A lone phenylalanine stands among the mostly polar side chains of a helix in our target, a response regulator transcription factor from Streptomyces. Its neighbours at the binding site include serines, a threonine, an asparagine and histidines.

The target sequence, which may be one domain of the protein, is: METTPHRPVRTSGLAPHLTAREHEVLSLVSQGMNNSEISGALYIAESTVKFHVSNILHKTGCRDRSQLAARRPVAG

The starting design is a minibinder of 79 residues: SVRAEVRELKRLVRNGDVGEAADRLAERIARDPRLSEDPDVRMMLATIRDYLESGRAPASLLRKYLMALVEEIEEILSQ

Backbone model:
Amino acid sequence: METTPHRPVRTSGLAPHLTAREHEVLSLVSQGMNNSEISGALYIAESTVKFHVSNILHKTGCRDRSQLAARRPVAG
Amino acid sequence: SVRAEVRELKRLVRNGDVGEAADRLAERIARDPRLSEDPDVRMMLATIRDYLESGRAPASLLRKYLMALVEEIEEILSQ
């Protein structure tokens, strides 16, 4: 039985292919990690984490990090 | 030294044309396999150049992205 008679407009515009690294960063954001924690886990600068988050937001059409955090992590 | 080199790259990003800064960083990256083969460096540079060619990003965003690239270069070269 379909239980969603009306759906909100998708919050993502065009959902282009995220790179493997972008998926990795998104997964860590979804787990609640902050930029410092992600920086340490991936051995990259915090500004690089910020770059990846910013680019993911542009690709997904999300306005801010909290919208990314609401996404489900990749199964693993 | 890595610190002196990074300082000069940061000055270039802050004070120069974003297209020229991107070209200079691309040249530096190409000379060192630790940089040119790094997935974060490759993606960041490609993204910056795509935005420059398409005109889809303001210079202020590109300058922030270029600075992030310099800082990642610093991280890699300091290992």
């Amino acid at each position: 039985m379909e239980t969603t008679p009306h759906r909100p407009v998708r919050t993502s515009g065009l959902a282009p292919h995220l790179t493997a690294r972008e998926h990795e960063v998104l997964s860590l954001v979804s787990q609640g990690m902050n930029n410092s924690e992600i920086s340490g886990a991936l051995y990259i600068a915090e500004s690089t984490v910020k770059f990846h988050v910013s680019n993911i937001l542009h690709k997904t059409g999300c306005r801010d990090r909290s919208q990314l955090a609401a996404r489900r992590p990749v199964a693993g | 030294s890595v610190r002196a080199e990074v300082r000069e790259l940061k000055r270039l990003v802050r004070n120069g044309d974003v297209g020229e800064a991107a070209d200079r960083l691309a040249e530096r990256i190409a000379r060192d396999p630790r940089l040119s083969e790094d997935p974060d460096v490759r993606m960041m540079l490609a993204t910056i150049r795509d935005y420059l060619e398409s005109g889809r990003a303001p210079a202020s965003l590109l300058r922030k992205y270029l600075m992030a690239l310099v800082e990642e270069i610093e991280e890699i070269l300091s290992q």

Every structure and every effect on binding described here is computed, not measured.

The binder initially meets the target with its fourth and fifth helices. Binder M44, T47 and Y65 surround the phenylalanine, target F51, while binder D40, Y51, E71 and E72 make polar contacts nearby. Each candidate is compared with the parent sequence, meaning the best design so far.

For the L61->V variant, predicted affinity for the target stays about level with that of the parent sequence. Neither side chain keeps a steady hold on the target from this spot on helix 5. A contact between binder M43 and target N55 disappears at no evident cost, and the mutation is not carried forward.

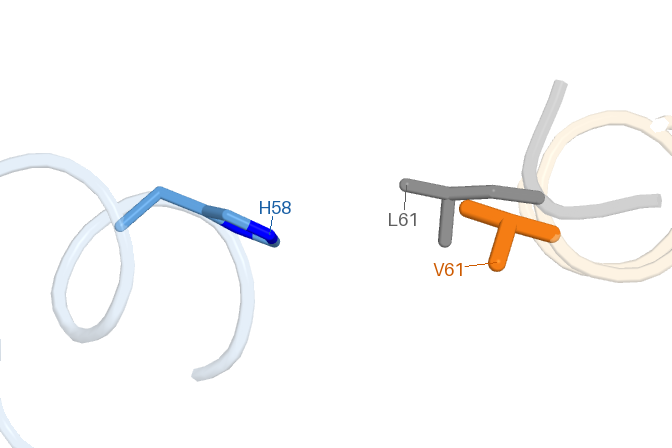
Binder L61->V beside target H58, with the old side chain in gray, the new one in orange and the target in blue. Throughout, dashed lines are the polar contacts of just the one model drawn; the description keeps to bonds found in a majority of the models.

With Y65->D and E75->K, the binder is predicted to bind less avidly. On helix 5, Y65 lies against target F51 and S54 and hydrogen-bonds to the serine, whereas E75 only grazes target Y43 and A45. The candidate cannot be placed reliably on the target. Trading a ring for a charge beside F51 is a plausible cause, though the two mutations are not separated.

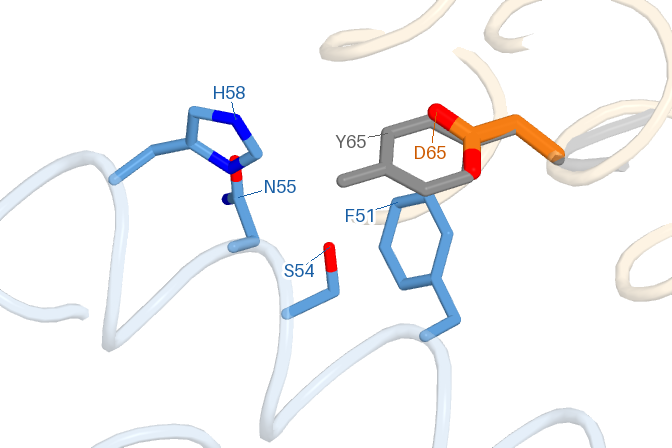
Binder Y65->D, laid onto the parent's pose, with target F51, S54, N55 and H58.

Following D40->Q and A68->N, the target is expected to be bound far worse than by the parent sequence. D40, on helix 4, forms a salt bridge with target R21, hydrogen-bonds to H52 and touches T48. Binder A68, on helix 5, rests against target S47. No dependable complex emerges, and either the lost charge or the added bulk could be responsible.

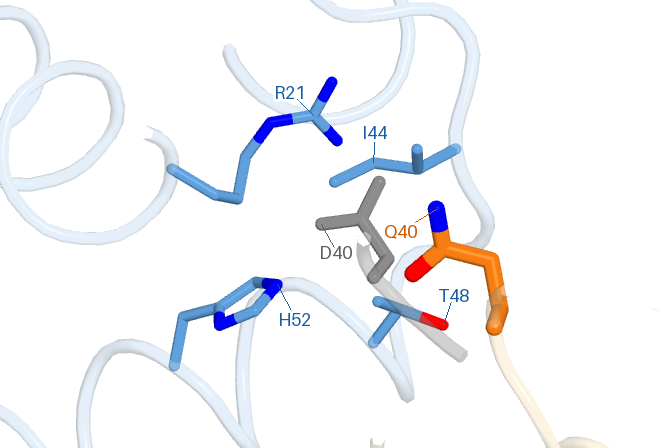
Binder D40->Q with target R21, I44, T48 and H52.

For the variant with M44->L and L61->D, computed affinity falls. M44 reaches from helix 4 to target T48 and F51, while binder L61 has no lasting partner. The new binding geometry is uncertain. Branched leucine may fit less well than flexible methionine, or aspartate may unsettle helix 5.

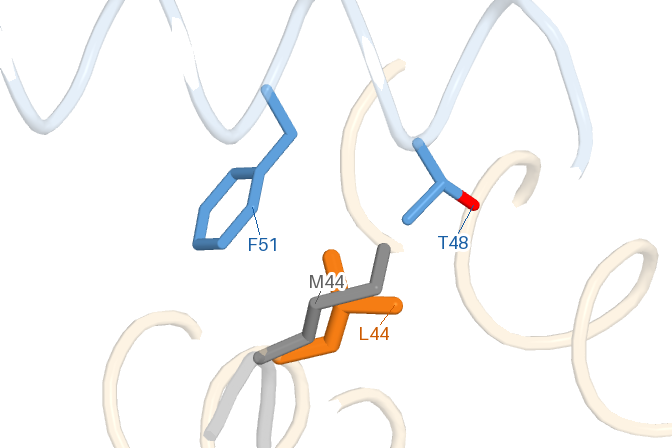
Binder M44->L with target T48 and F51.

With E72->K, the modelled binder holds the target less avidly. E72, on helix 5, lies against target I44 and T48 and hydrogen-bonds to T48 and the backbone of A45. Lysine cannot accept hydrogen bonds as a carboxylate does, which may be why this candidate finds no convincing position.

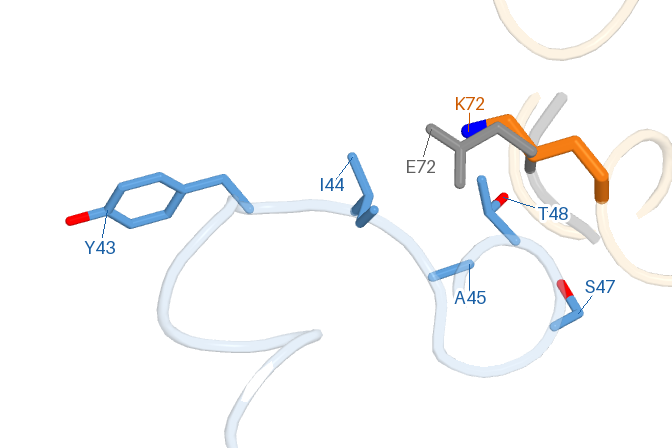
Binder E72->K with target Y43, I44, A45, S47 and T48.

Following D40->S, predicted binding is far worse than the parent's, and the binder's placement becomes unclear. This single mutation shows that position 40 matters in its own right. Serine is shorter and uncharged, so it probably cannot replace aspartate's links to target R21 and H52.

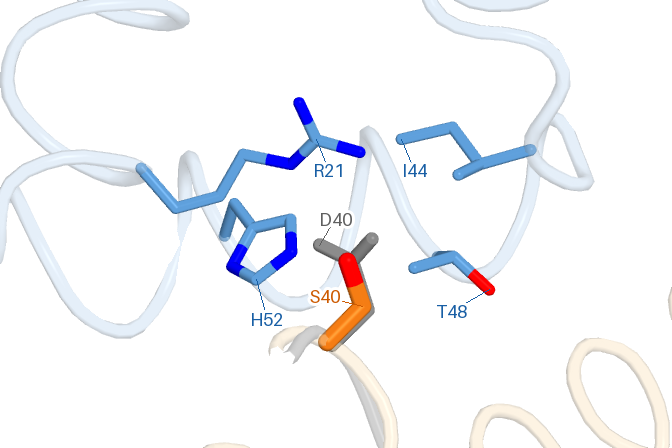
Binder D40->S, laid onto the parent's pose, with target R21, I44, T48 and H52.

For the D40->N variant, predicted affinity falls, again without a trustworthy structure. Asparagine has nearly the shape of aspartate but cannot form the salt bridge to target R21. The loss is milder than with serine, suggesting that shape and charge both contribute.

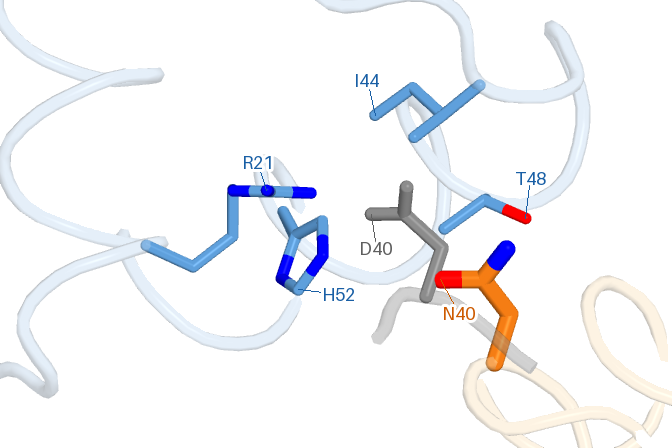
Binder D40->N with target R21, I44, T48 and H52.

With T47->I, the binder is expected to bind less avidly. T47 sits on helix 4 against target F51, where a more hydrophobic side chain might seem welcome. Yet no clear binding mode results, perhaps because isoleucine is too large for the space.

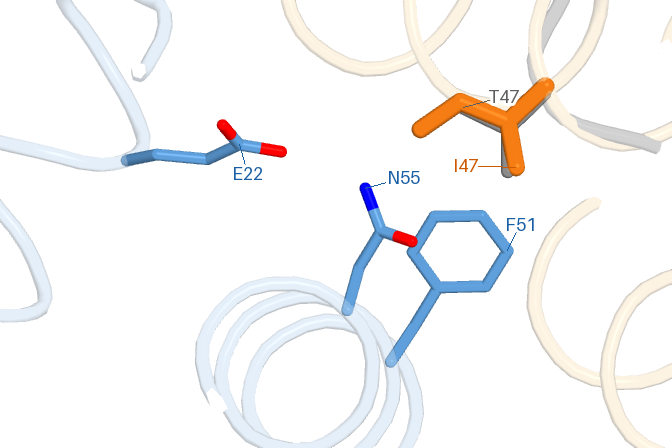
Binder T47->I with target E22, F51 and N55.

Following M44->Q, the target is predicted to be bound worse than by the parent sequence. Glutamine has a similar reach to methionine but brings a polar amide toward target T48 and F51. The complex is poorly defined, so a preference for methionine's pliable, nonpolar chain remains an inference.

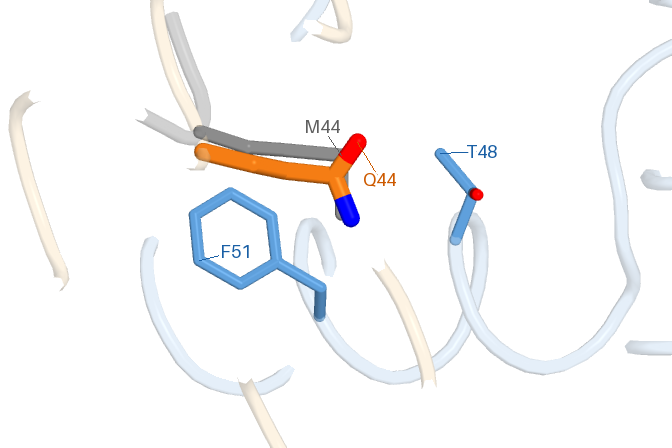
Binder M44->Q with target T48 and F51.

For the variant with Y65->L and E71->M, computed affinity rises sharply, and this candidate becomes the parent sequence. On helix 5, L65 keeps the contact with target F51 but gives up tyrosine's contacts with S54. Binder M71 merely brushes target S47 and K50, where glutamate had a hydrogen bond to S47.

The binder also shifts on the target. Its I48 now meets target F51, and its Y51 settles against target N55 and H58, while its D40 lets go of target R21 and H52. The smaller leucine may allow this new seating, but neither mutation can be credited alone.

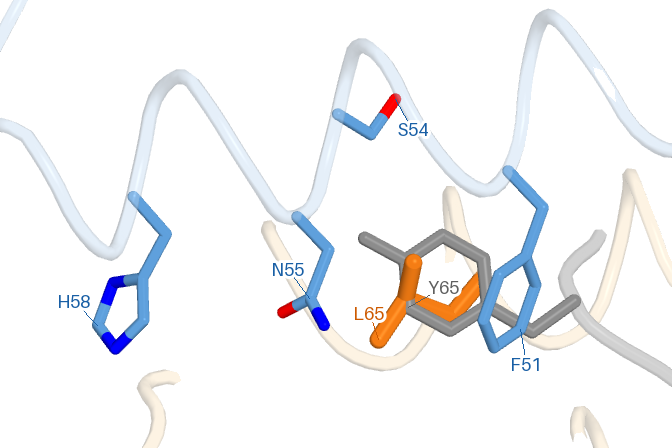
Binder Y65->L with target F51, S54, N55 and H58.

With E72->W, the binder is predicted to bind less avidly than the new parent. In the shifted pose, E72 makes hydrogen bonds to target S47 and T48, including the backbone of T48. Tryptophan only leans on target A45. Like the lysine result, this points to a need for a hydrogen-bond acceptor.

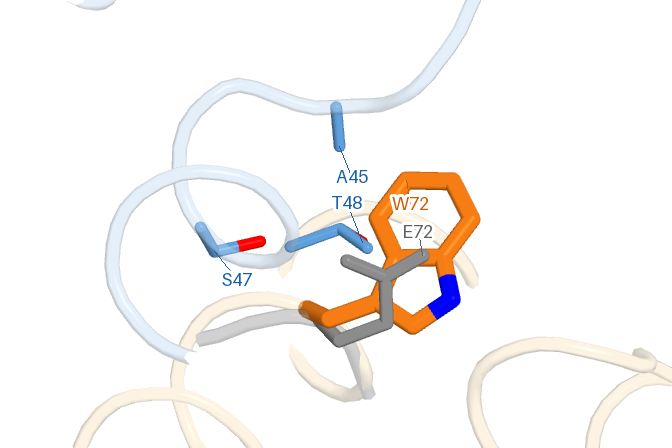
Binder E72->W with target A45, S47 and T48.

Following L65->I and A68->E, modelled binding is far worse than the parent's. Both helix 5 positions still touch target F51, and E68 also reaches target K50, but binder E72 loses its hydrogen bond to the backbone of target T48. A large, charged residue beside the ring may disturb the fit, although isoleucine's different branching could contribute too.

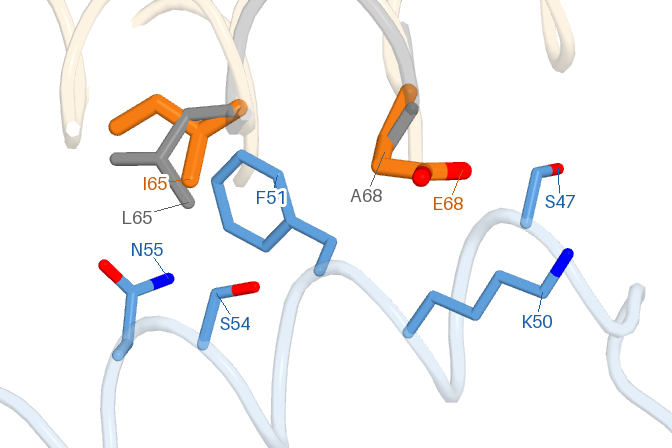
Binder A68->E and L65->I with target S47, K50, F51, S54 and N55.

For the variant with M44->L and R56->Q, predicted affinity falls steeply. In the parent, M44 covers target T48 and F51, and the loop residue R56 hydrogen-bonds through its backbone to target H58. The candidate has no reliable arrangement on the target. Leucine at 44 again accompanies a loss, but again alongside another mutation, so its share is unknown.

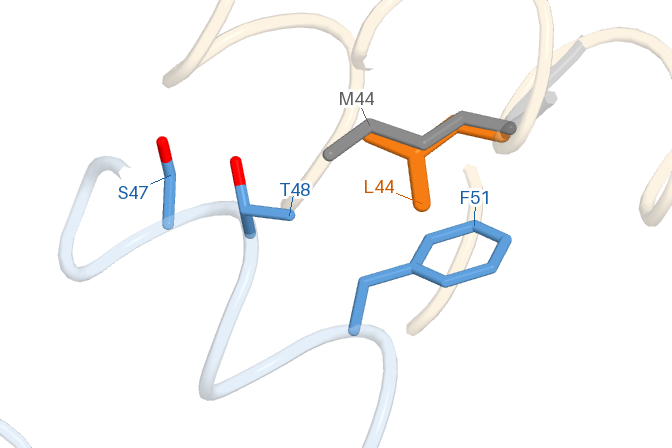
Binder M44->L, laid onto the parent's pose, with target S47, T48 and F51.

With D40->L, the binder is expected to bind far less avidly, and its position is left unresolved. D40 now simply rests on target T48, so its contacts do not explain so large an effect. The surroundings may still favor a small, negatively charged group over a hydrophobic one.

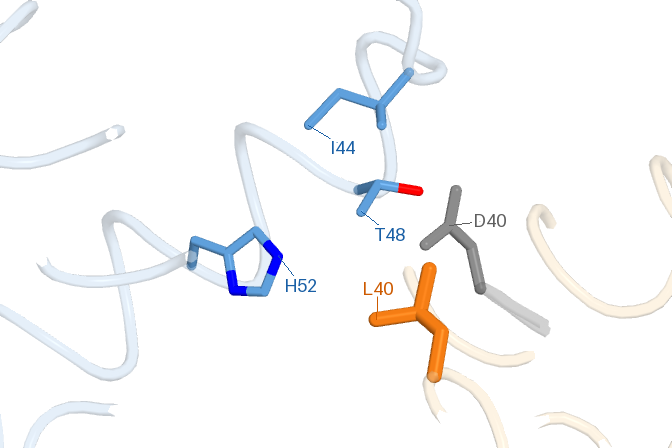
Binder D40->L with target I44, T48 and H52.

Following L61->V, the target is predicted to be bound better than by the parent sequence, and the mutation is carried forward. Since the shift, L61 lies against target S54 and H58. Valine keeps only H58, but binder A57 now meets that histidine too, and binder L65 gains target S54 and N55. The shorter side chain probably lets its neighbours move closer. Notice that the same mutation was neutral when this position had no steady contact.

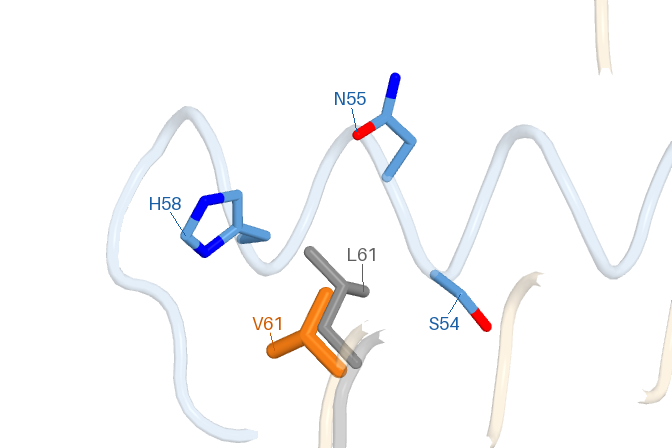
Binder L61->V with target S54, N55 and H58.

For the variant with D40->E and K64->V, computed affinity falls sharply. Position 40 touches target T48 before and after, and position 64, on helix 5, only skims target S54 in either form. The contacts offer no explanation. Glutamate's extra length or valine's weak tendency to form helices might be involved.

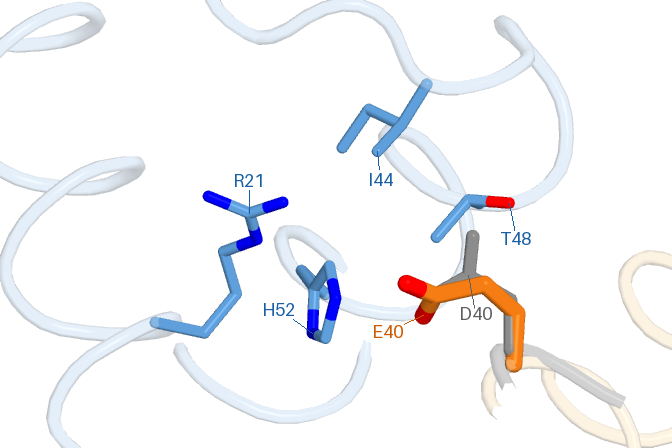
Binder D40->E with target R21, I44, T48 and H52.

With R56->M, the binder is predicted to bind far less avidly. The hydrogen bond from this loop residue's backbone to target H58 survives, so no lost contact accounts for the result. Arginine may instead support the loop or contribute through its charge.

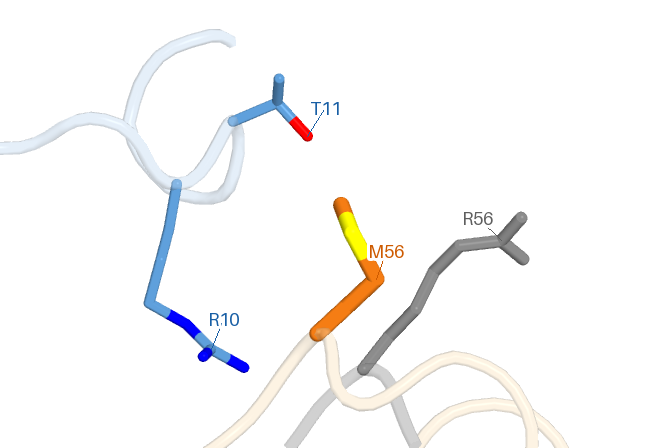
Binder R56->M with target R10 and T11.

The best design overall carries L61->V, Y65->L and E71->M. Its interface is modelled with confidence, and it is predicted to bind far better than the starting design.

Its sequence is: SVRAEVRELKRLVRNGDVGEAADRLAERIARDPRLSEDPDVRMMLATIRDYLESGRAPASVLRKLLMALVMEIEEILSQ

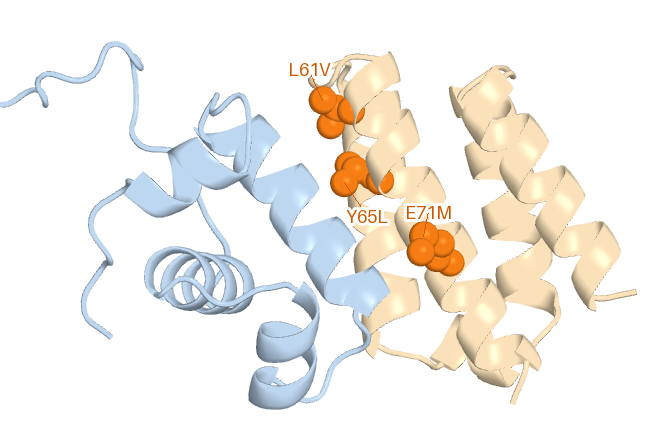
The whole final complex, with the target in pale blue, the binder in pale orange and the side chains that differ from the start as orange spheres.

The predictions favor a close, largely nonpolar fit around target F51, supplied by binder M43, M44, T47, I48, L65 and A68. Methionine appears to suit position 44, and small side chains suit 47 and probably 68. Leucine at 65 is favored in combination with methionine at 71. Toward target N55 and H58, the preferred arrangement uses the hydrogen-bonding Y51 of the binder, its R56 and A57 loop, and a compact valine at 61.

Near target S47 and T48, the predictions favor acidic binder residues: glutamate at 72 to accept hydrogen bonds, and aspartate at 40, where every candidate with a replacement fares worse. They argue against removing either carboxylate, replacing R56, or crowding target F51 with larger or more polar side chains.